Student: The target is a bacterial C-methyltransferase domain-containing protein: MEEREQQGKRVVLWGGGSKAVSFLTRIEGSDSIEQVVDINPHKQGAFMPGTGQMVIAPADLRAAPPDTVIVANPVYEVEIGATLGSLGLSPELLCLDG

The starting antibody Fv, numbered sequentially along its heavy (H:) and light (L:) chains, is: VH: QVQLVQSGGGLVQPGGSLRVSCAASGFTFSVYFMDWVRQAPGKGFEWVGRSGNQLHGYTTEYAASVRGRFTISRHTSEDLLYLELNTVKTEDTAVYFCARVKGYYDDDEYRLVGLDIWGQGTMVTVSS VL: DIQMTQSPSSVSASVGDRVIITCRASQGISDKLAWYQQKPGRAPRLLIYDAKFLESGVPSRFSGRGSGTEFTLTINSLQPEDFATYYCQQYDSTPWTFGGGTKVEIK

Here is the predicted structure of the unmutated complex.
Amino acid sequence: MEEREQQGKRVVLWGGGSKAVSFLTRIEGSDSIEQVVDINPHKQGAFMPGTGQMVIAPADLRAAPPDTVIVANPVYEVEIGATLGSLGLSPELLCLDG
Amino acid sequence: QVQLVQSGGGLVQPGGSLRVSCAASGFTFSVYFMDWVRQAPGKGFEWVGRSGNQLHGYTTEYAASVRGRFTISRHTSEDLLYLELNTVKTEDTAVYFCARVKGYYDDDEYRLVGLDIWGQGTMVTVSS
Amino acid sequence: DIQMTQSPSSVSASVGDRVIITCRASQGISDKLAWYQQKPGRAPRLLIYDAKFLESGVPSRFSGRGSGTEFTLTINSLQPEDFATYYCQQYDSTPWTFGGGTKVEIK
């Protein structure tokens, strides 16, 4: 995480649930993650509690493609990869520990 | 170009069998639940059954009206969905649609929210 | 099984009219309802999911509302391409079930 920030890489977090909240509140440099992606339309347009990242739709990534996508729930890594592929994106995928 | 292209169907006698096929293209077939839905002439829609996605082991579920007579399967390397109709009855006469299930996930939830891509439909006529 | 009752069965309307279609579920389904449009000889098109969200490419003149057992689809300014049959569908539990349809016809 910090290494990619130091290299100027663009990093987004995929999944706007409790795993993402726990991750963002515990790490140093969470300010460098400005956006969280969630496929659930009920969450899009809201902000992450405590840390304030905007929750965006997957399609919004086309405007500013990420270099790395952190996967909050690794159970959905294949689905997330498929969605990114359908958008013409191929970022590095890094999964959080379960 | 996301699409479902159907083939098969036609005329079959009561008690007979046939297979309807559905070819997926333009999307990752393995991550989607896939449904079969039918529409009898002049009537509304009846859900026939479902194939789960790869994460869910491609498990199948059927409407009570067809359970034990119909079989849903996939040819995963060729992105094909099948419906095998066995021991058919005249009330099975309908246009059969394959459809992609729209879904999204949220932490520990996987939510299915209708049918976003439909095949063109395949007519099956059960007549003596 | 959850029964979906749709009304009216048909409506005669003119271009520019506001059309309201109602769907009632036999038990609570929260917001787990979709709306479809079907033209003769064609497959249905998904319009709305989770009662109120427009599917991509669906014109904003379509809107959905409701929760629990009662839902509406509204076409705010009917266009020539909107003459079709409309179906609601619940996805709270399997078997997924559909309303009987509402045919929107030119007056």

Tutor: Every structure and outcome here is a computed prediction, not a measurement.

Student: The first round changes H:glutamine 54 to glutamate and H:leucine 112 to proline. Neither original residue keeps contact with the target. What happens?

Tutor: The ranking is about level, so the start remains our reference, the best design so far. Neither new residue engages the target, though elsewhere H:Thr28 gains hydrogen bonds to target Glu79, and H:Val31 shifts onto target Tyr76.

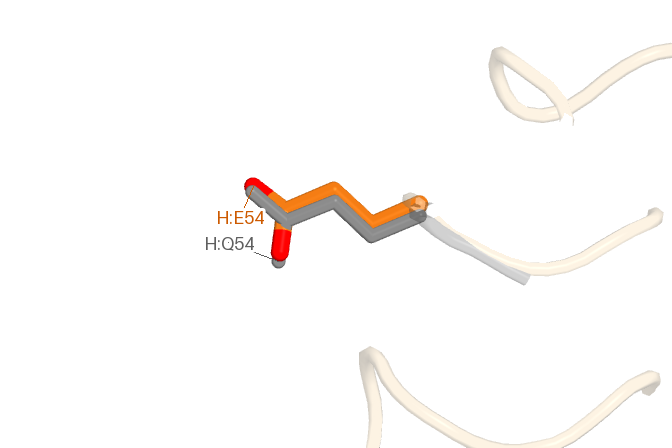
H:glutamine 54 to glutamate, old side chain gray and new orange, with no target residue (blue in close-ups) near enough to draw. These views use one predicted model apiece and draw its polar contacts as dashes; the description keeps to bonds found in a majority of the models.

Student: What about H:tyrosine 105 to leucine with L:phenylalanine 53 to leucine? The tyrosine, in CDR-H3, nestles among target Ile39, Tyr76, Glu79 and Ile80; the phenylalanine, in CDR-L2, covers target Pro41 and His42.

Tutor: The calculation strongly disfavors them. The antibody can no longer be placed reliably. Leucine keeps hydrophobicity but may fit these surfaces less well than a flat ring.

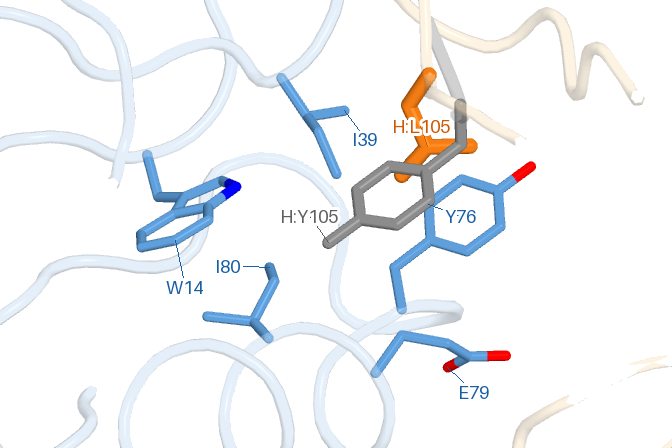
H:tyrosine 105 to leucine, with target Trp14, Ile39, Tyr76, Glu79 and Ile80.

Student: And H:aspartate 106 to serine with H:glutamate 109 to aspartate? H:Asp106 forms a salt bridge with target Lys43 but lies near target Asp38; H:Glu109 grazes target Tyr76.

Tutor: The predicted effect is neutral, and neither edit is kept. H:Ser106 only brushes target Asp38, while H:Asp107 takes over the salt bridge, which may compensate.

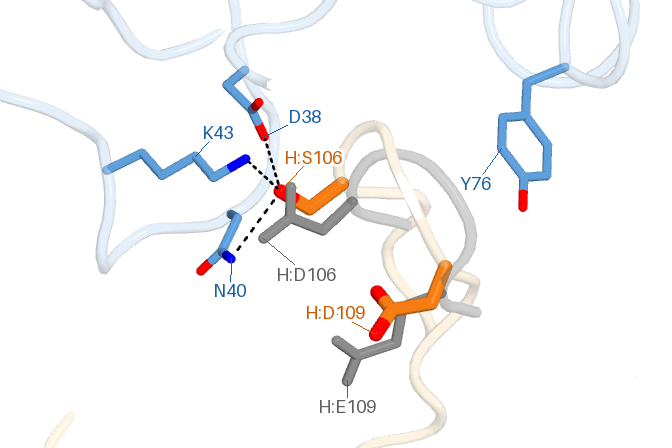
H:aspartate 106 to serine and H:glutamate 109 to aspartate, with target Asp38, Asn40, Lys43 and Tyr76.

Student: Next is H:tyrosine 104 to arginine, with L:phenylalanine 53 to leucine again. This tyrosine lies along target Ile39, Asn40 and Pro41.

Tutor: That ranks far worse, leaving the binding arrangement uncertain. Both original rings meet target Pro41, and aromatic faces often stack well on proline, so lost stacking is a plausible cause.

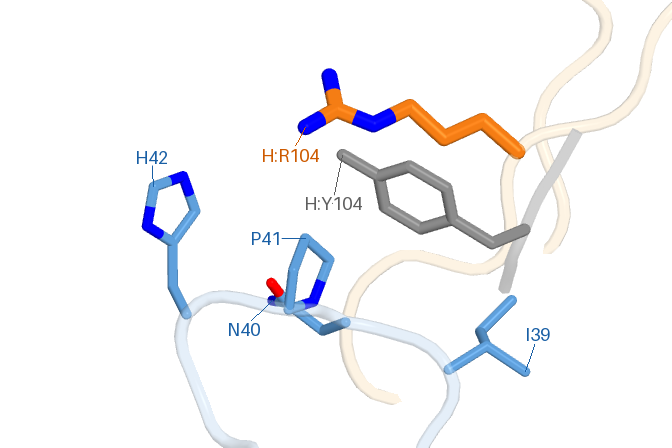
H:tyrosine 104 to arginine, with target Ile39, Asn40, Pro41 and His42.

Student: Suppose the positions over target Ile39 and Pro41 get different rings: H:tyrosine 105 to tryptophan and L:phenylalanine 53 to tyrosine?

Tutor: A large predicted loss follows, without dependable contacts. Aromatic character alone seems insufficient; the bulkier indole or the added hydroxyl may not fit.

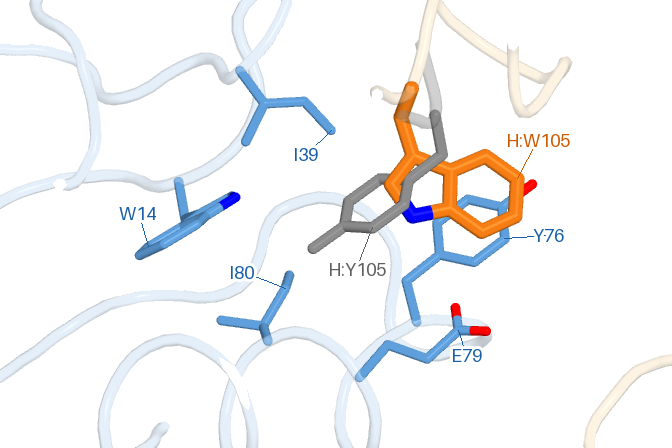
H:tyrosine 105 to tryptophan, with target Trp14, Ile39, Tyr76, Glu79 and Ile80.

Student: How about H:valine 31 to glutamine with H:tyrosine 105 to glycine? The valine, in CDR-H1, rests against target Val78 and Glu79.

Tutor: They come out far behind in the prediction, with no settled placement. Glycine removes the whole side chain, probably leaving a gap beside target Ile39 and Ile80, though glutamine may contribute.

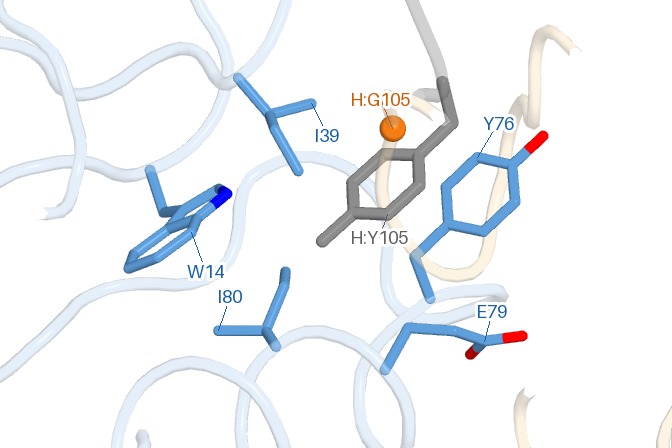
H:tyrosine 105 to glycine, with target Trp14, Ile39, Tyr76, Glu79 and Ile80.

Student: Then L:aspartate 50 to asparagine and L:phenylalanine 53 to threonine? The aspartate hydrogen-bonds to target His42, which the ring also contacts.

Tutor: The predicted effect is strongly negative, and the geometry becomes unreliable. A neutral amide and a small side chain may hold that histidine less well than a carboxylate and a ring.

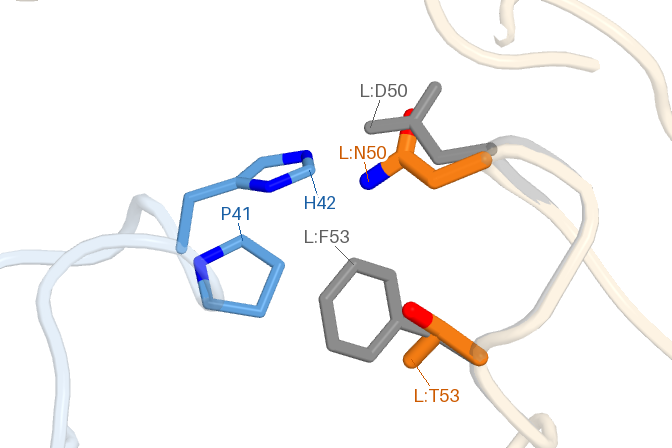
L:aspartate 50 to asparagine and L:phenylalanine 53 to threonine, with target Pro41 and His42.

Student: What of H:glutamate 109 to methionine and H:arginine 111 to glutamine? The originals skim target Tyr76 and His42, respectively.

Tutor: The pair ranks much worse and lacks a trustworthy pose. Such faint contacts don't explain it; removing the charges might alter the shape of CDR-H3.

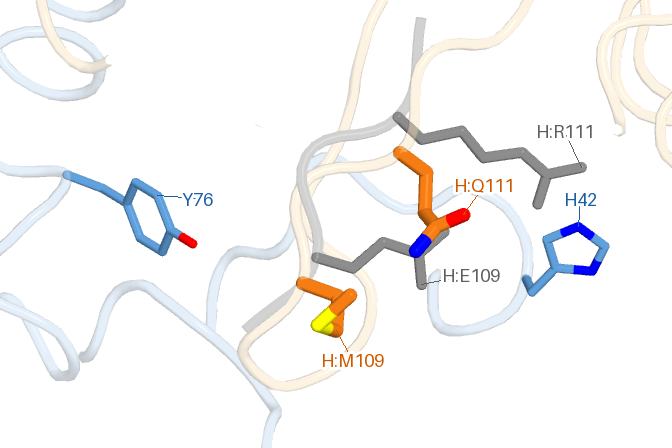
H:glutamate 109 to methionine and H:arginine 111 to glutamine, with target His42 and Tyr76.

Student: Now H:tyrosine 105 to histidine, in the patch around target Ile80, comes with L:aspartate 31 to arginine. That CDR-L1 aspartate just reaches target His42.

Tutor: This is heavily disfavored by the calculation, with no clear docking. Histidine is smaller and more polar than tyrosine and may fill the patch poorly, but the charge reversal could also matter.

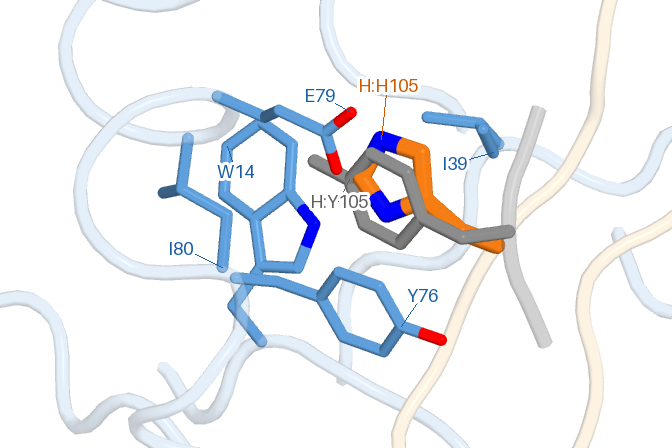
H:tyrosine 105 to histidine, with target Trp14, Ile39, Tyr76, Glu79 and Ile80.

Student: And H:tyrosine 110 to arginine with L:tyrosine 49 to histidine? The first leans on target Tyr76; the second, a framework residue, on target Pro41.

Tutor: It's a predicted loss, though less severe. The new contacts are uncertain, and weaker ring packing at either site could be responsible.

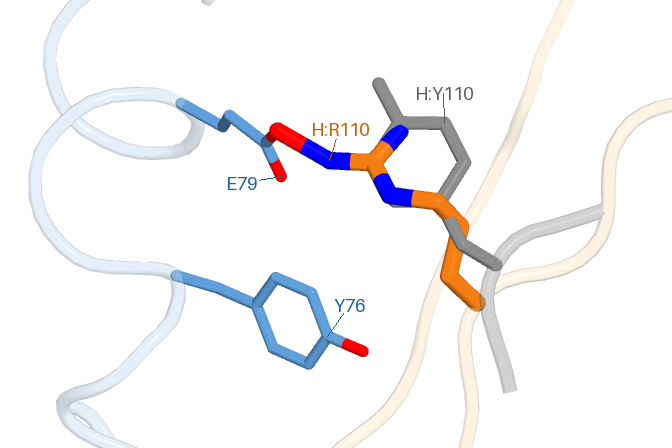
H:tyrosine 110 to arginine, with target Tyr76 and Glu79.

Student: How do H:leucine 55 to isoleucine and H:tyrosine 104 to histidine fare? The CDR-H2 leucine touches target Val75 and Tyr76, while the tyrosine spans target Ile39 to Pro41.

Tutor: They fall well behind in the prediction, without a credible placement. Histidine may cover that stretch less fully, or isoleucine's branching may sit awkwardly.

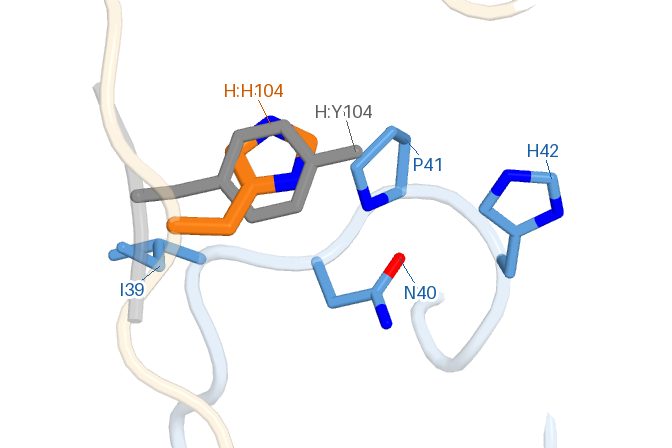
H:tyrosine 104 to histidine, with target Ile39, Asn40, Pro41 and His42.

Student: Next come H:glutamate 109 to isoleucine, at the edge of target Tyr76, and L:aspartate 50 to serine, at the hydrogen bond to target His42.

Tutor: The predicted loss is large and the complex poorly defined. Serine may be too short to reach the histidine, and isoleucine might unsettle the loop.

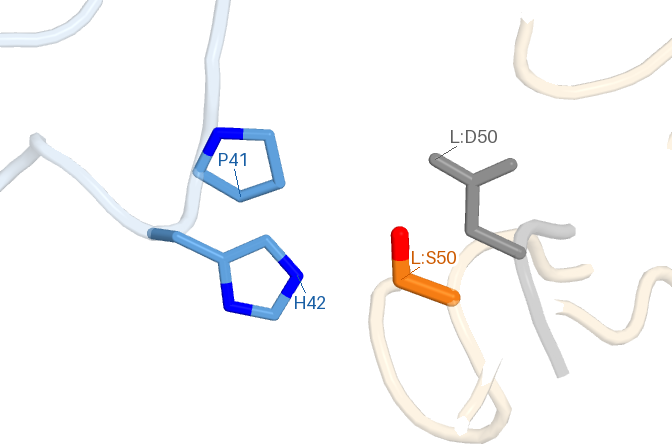
L:aspartate 50 to serine, with target Pro41 and His42.

Student: What if H:asparagine 53 to arginine accompanies H:aspartate 106 to serine? The CDR-H2 asparagine grazes target Glu79; the aspartate pairs with target Lys43.

Tutor: The design ranks far worse, with no reliable contacts. Since the serine is tolerated in an earlier pairing, suspicion falls on the bulky arginine, despite the nearby opposite charge.

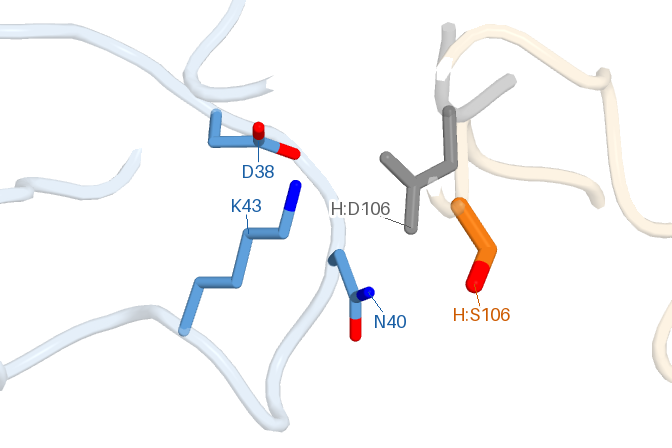
H:aspartate 106 to serine, with target Asp38, Asn40 and Lys43.

Student: With the start still the reference, what about H:glycine 103 to phenylalanine and H:leucine 112 to proline? The glycine scarcely meets target Ile39, and the leucine has no lasting contact.

Tutor: The calculation favors this pair, and it becomes the reference. H:Phe103 settles against target Tyr76, while H:Pro112 stays off the target. H:Leu55 loses its packing, and H:Asp107 its hydrogen bond to target Gly17. The new ring contact probably helps, given the proline's neutral first round, though neither edit appears alone.

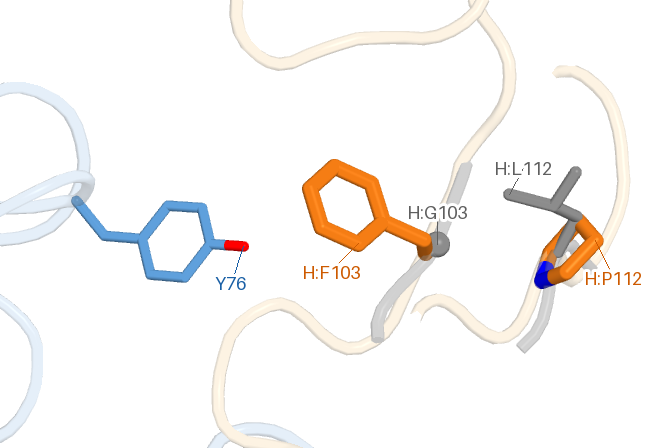
H:glycine 103 to phenylalanine and H:leucine 112 to proline, with target Tyr76.

Student: From there, H:tyrosine 32 to asparagine and H:aspartate 106 to histidine? The tyrosine brushes target Glu79. The aspartate now tucks against target Gly15 and Asp38, hydrogen-bonding to target Trp14 and the Ile39 backbone.

Tutor: The predicted effect is sharply negative, and the placement doubtful. Histidine may be too large for that polar niche, although losing the tyrosine could also count.

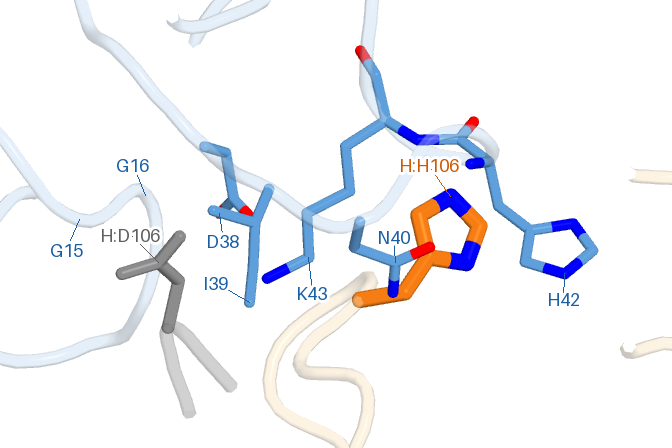
H:aspartate 106 to histidine, with target Gly15, Asp38, Ile39 and Lys43.

Student: And H:aspartate 108 to serine with L:phenylalanine 53 to leucine? The aspartate lies against target Gly17 and hydrogen-bonds to the side chain and backbone of target Ser18; the ring still covers target Pro41 and His42.

Tutor: They come out far behind the reference, with no convincing pose. Serine may not reproduce the carboxylate's bonds, but the same leucine appears in earlier losses, so the cause is unresolved.

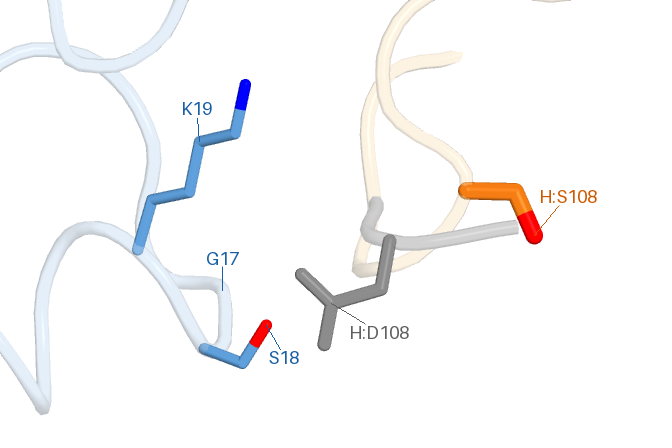
H:aspartate 108 to serine, with target Gly17, Ser18 and Lys19.

Student: What about H:phenylalanine 27 to tyrosine, in CDR-H1, and H:arginine 111 to serine? The originals make glancing contact with target Glu79 and His42, respectively.

Tutor: That brings a large predicted gain, and both edits are kept. H:Tyr27 still only grazes target Glu79, H:Ser111 has no stable contact, and H:Val31 gains packing against target Val75. These contacts hardly explain the gain. Loop shape may be involved, but simply removing arginine seems insufficient, given the earlier loss with glutamine there.

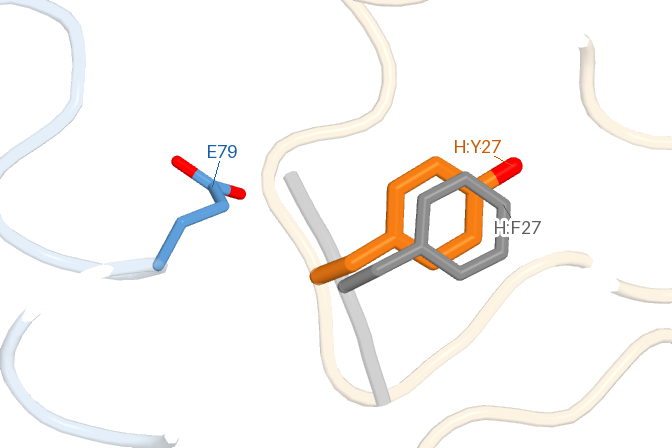
H:phenylalanine 27 to tyrosine, with target Glu79.

Student: Which design is best overall?

Tutor: The one carrying H:Tyr27, H:Phe103, H:Ser111 and H:Pro112. It ranks far better than the start, with moderate confidence in its predicted interface: VH: QVQLVQSGGGLVQPGGSLRVSCAASGYTFSVYFMDWVRQAPGKGFEWVGRSGNQLHGYTTEYAASVRGRFTISRHTSEDLLYLELNTVKTEDTAVYFCARVKFYYDDDEYSPVGLDIWGQGTMVTVSS VL: DIQMTQSPSSVSASVGDRVIITCRASQGISDKLAWYQQKPGRAPRLLIYDAKFLESGVPSRFSGRGSGTEFTLTINSLQPEDFATYYCQQYDSTPWTFGGGTKVEIK

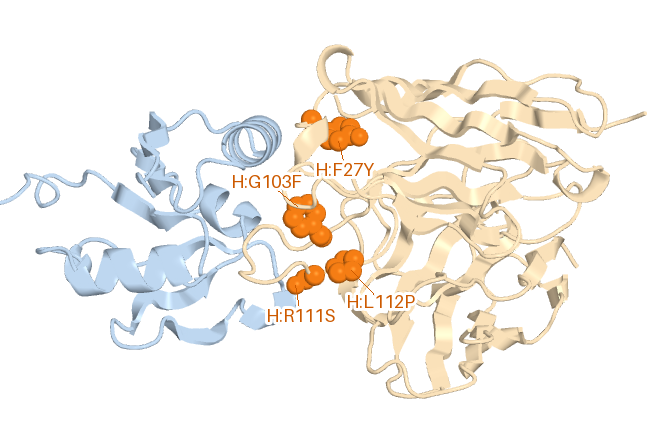
The final complex, target pale blue and binder pale orange, with side chains that differ from the start as orange spheres.

Student: So what does this target want from a binder?

Tutor: The predictions favor aromatic rings over two patches. H:Phe103 and H:Tyr105 meet target Tyr76, with the latter ring also reaching target Ile39, Glu79 and Ile80, while H:Tyr104, L:Tyr49 and L:Phe53 surround target Pro41.

They also favor aspartates at the polar sites: H:Asp106 at target Trp14 and Ile39, H:Asp107 at target Asn40 and Lys43, H:Asp108 at target Ser18, and L:Asp50 at target His42. In CDR-H1, H:Thr28 hydrogen-bonds to target Glu79 and H:Val31 adds hydrophobic contact.

They disfavor every tested design that replaces H:Tyr104, H:Tyr105, L:Asp50 or L:Phe53, even conservatively, or that introduces arginine. Because the edits come in pairs, each position's own share remains an inference.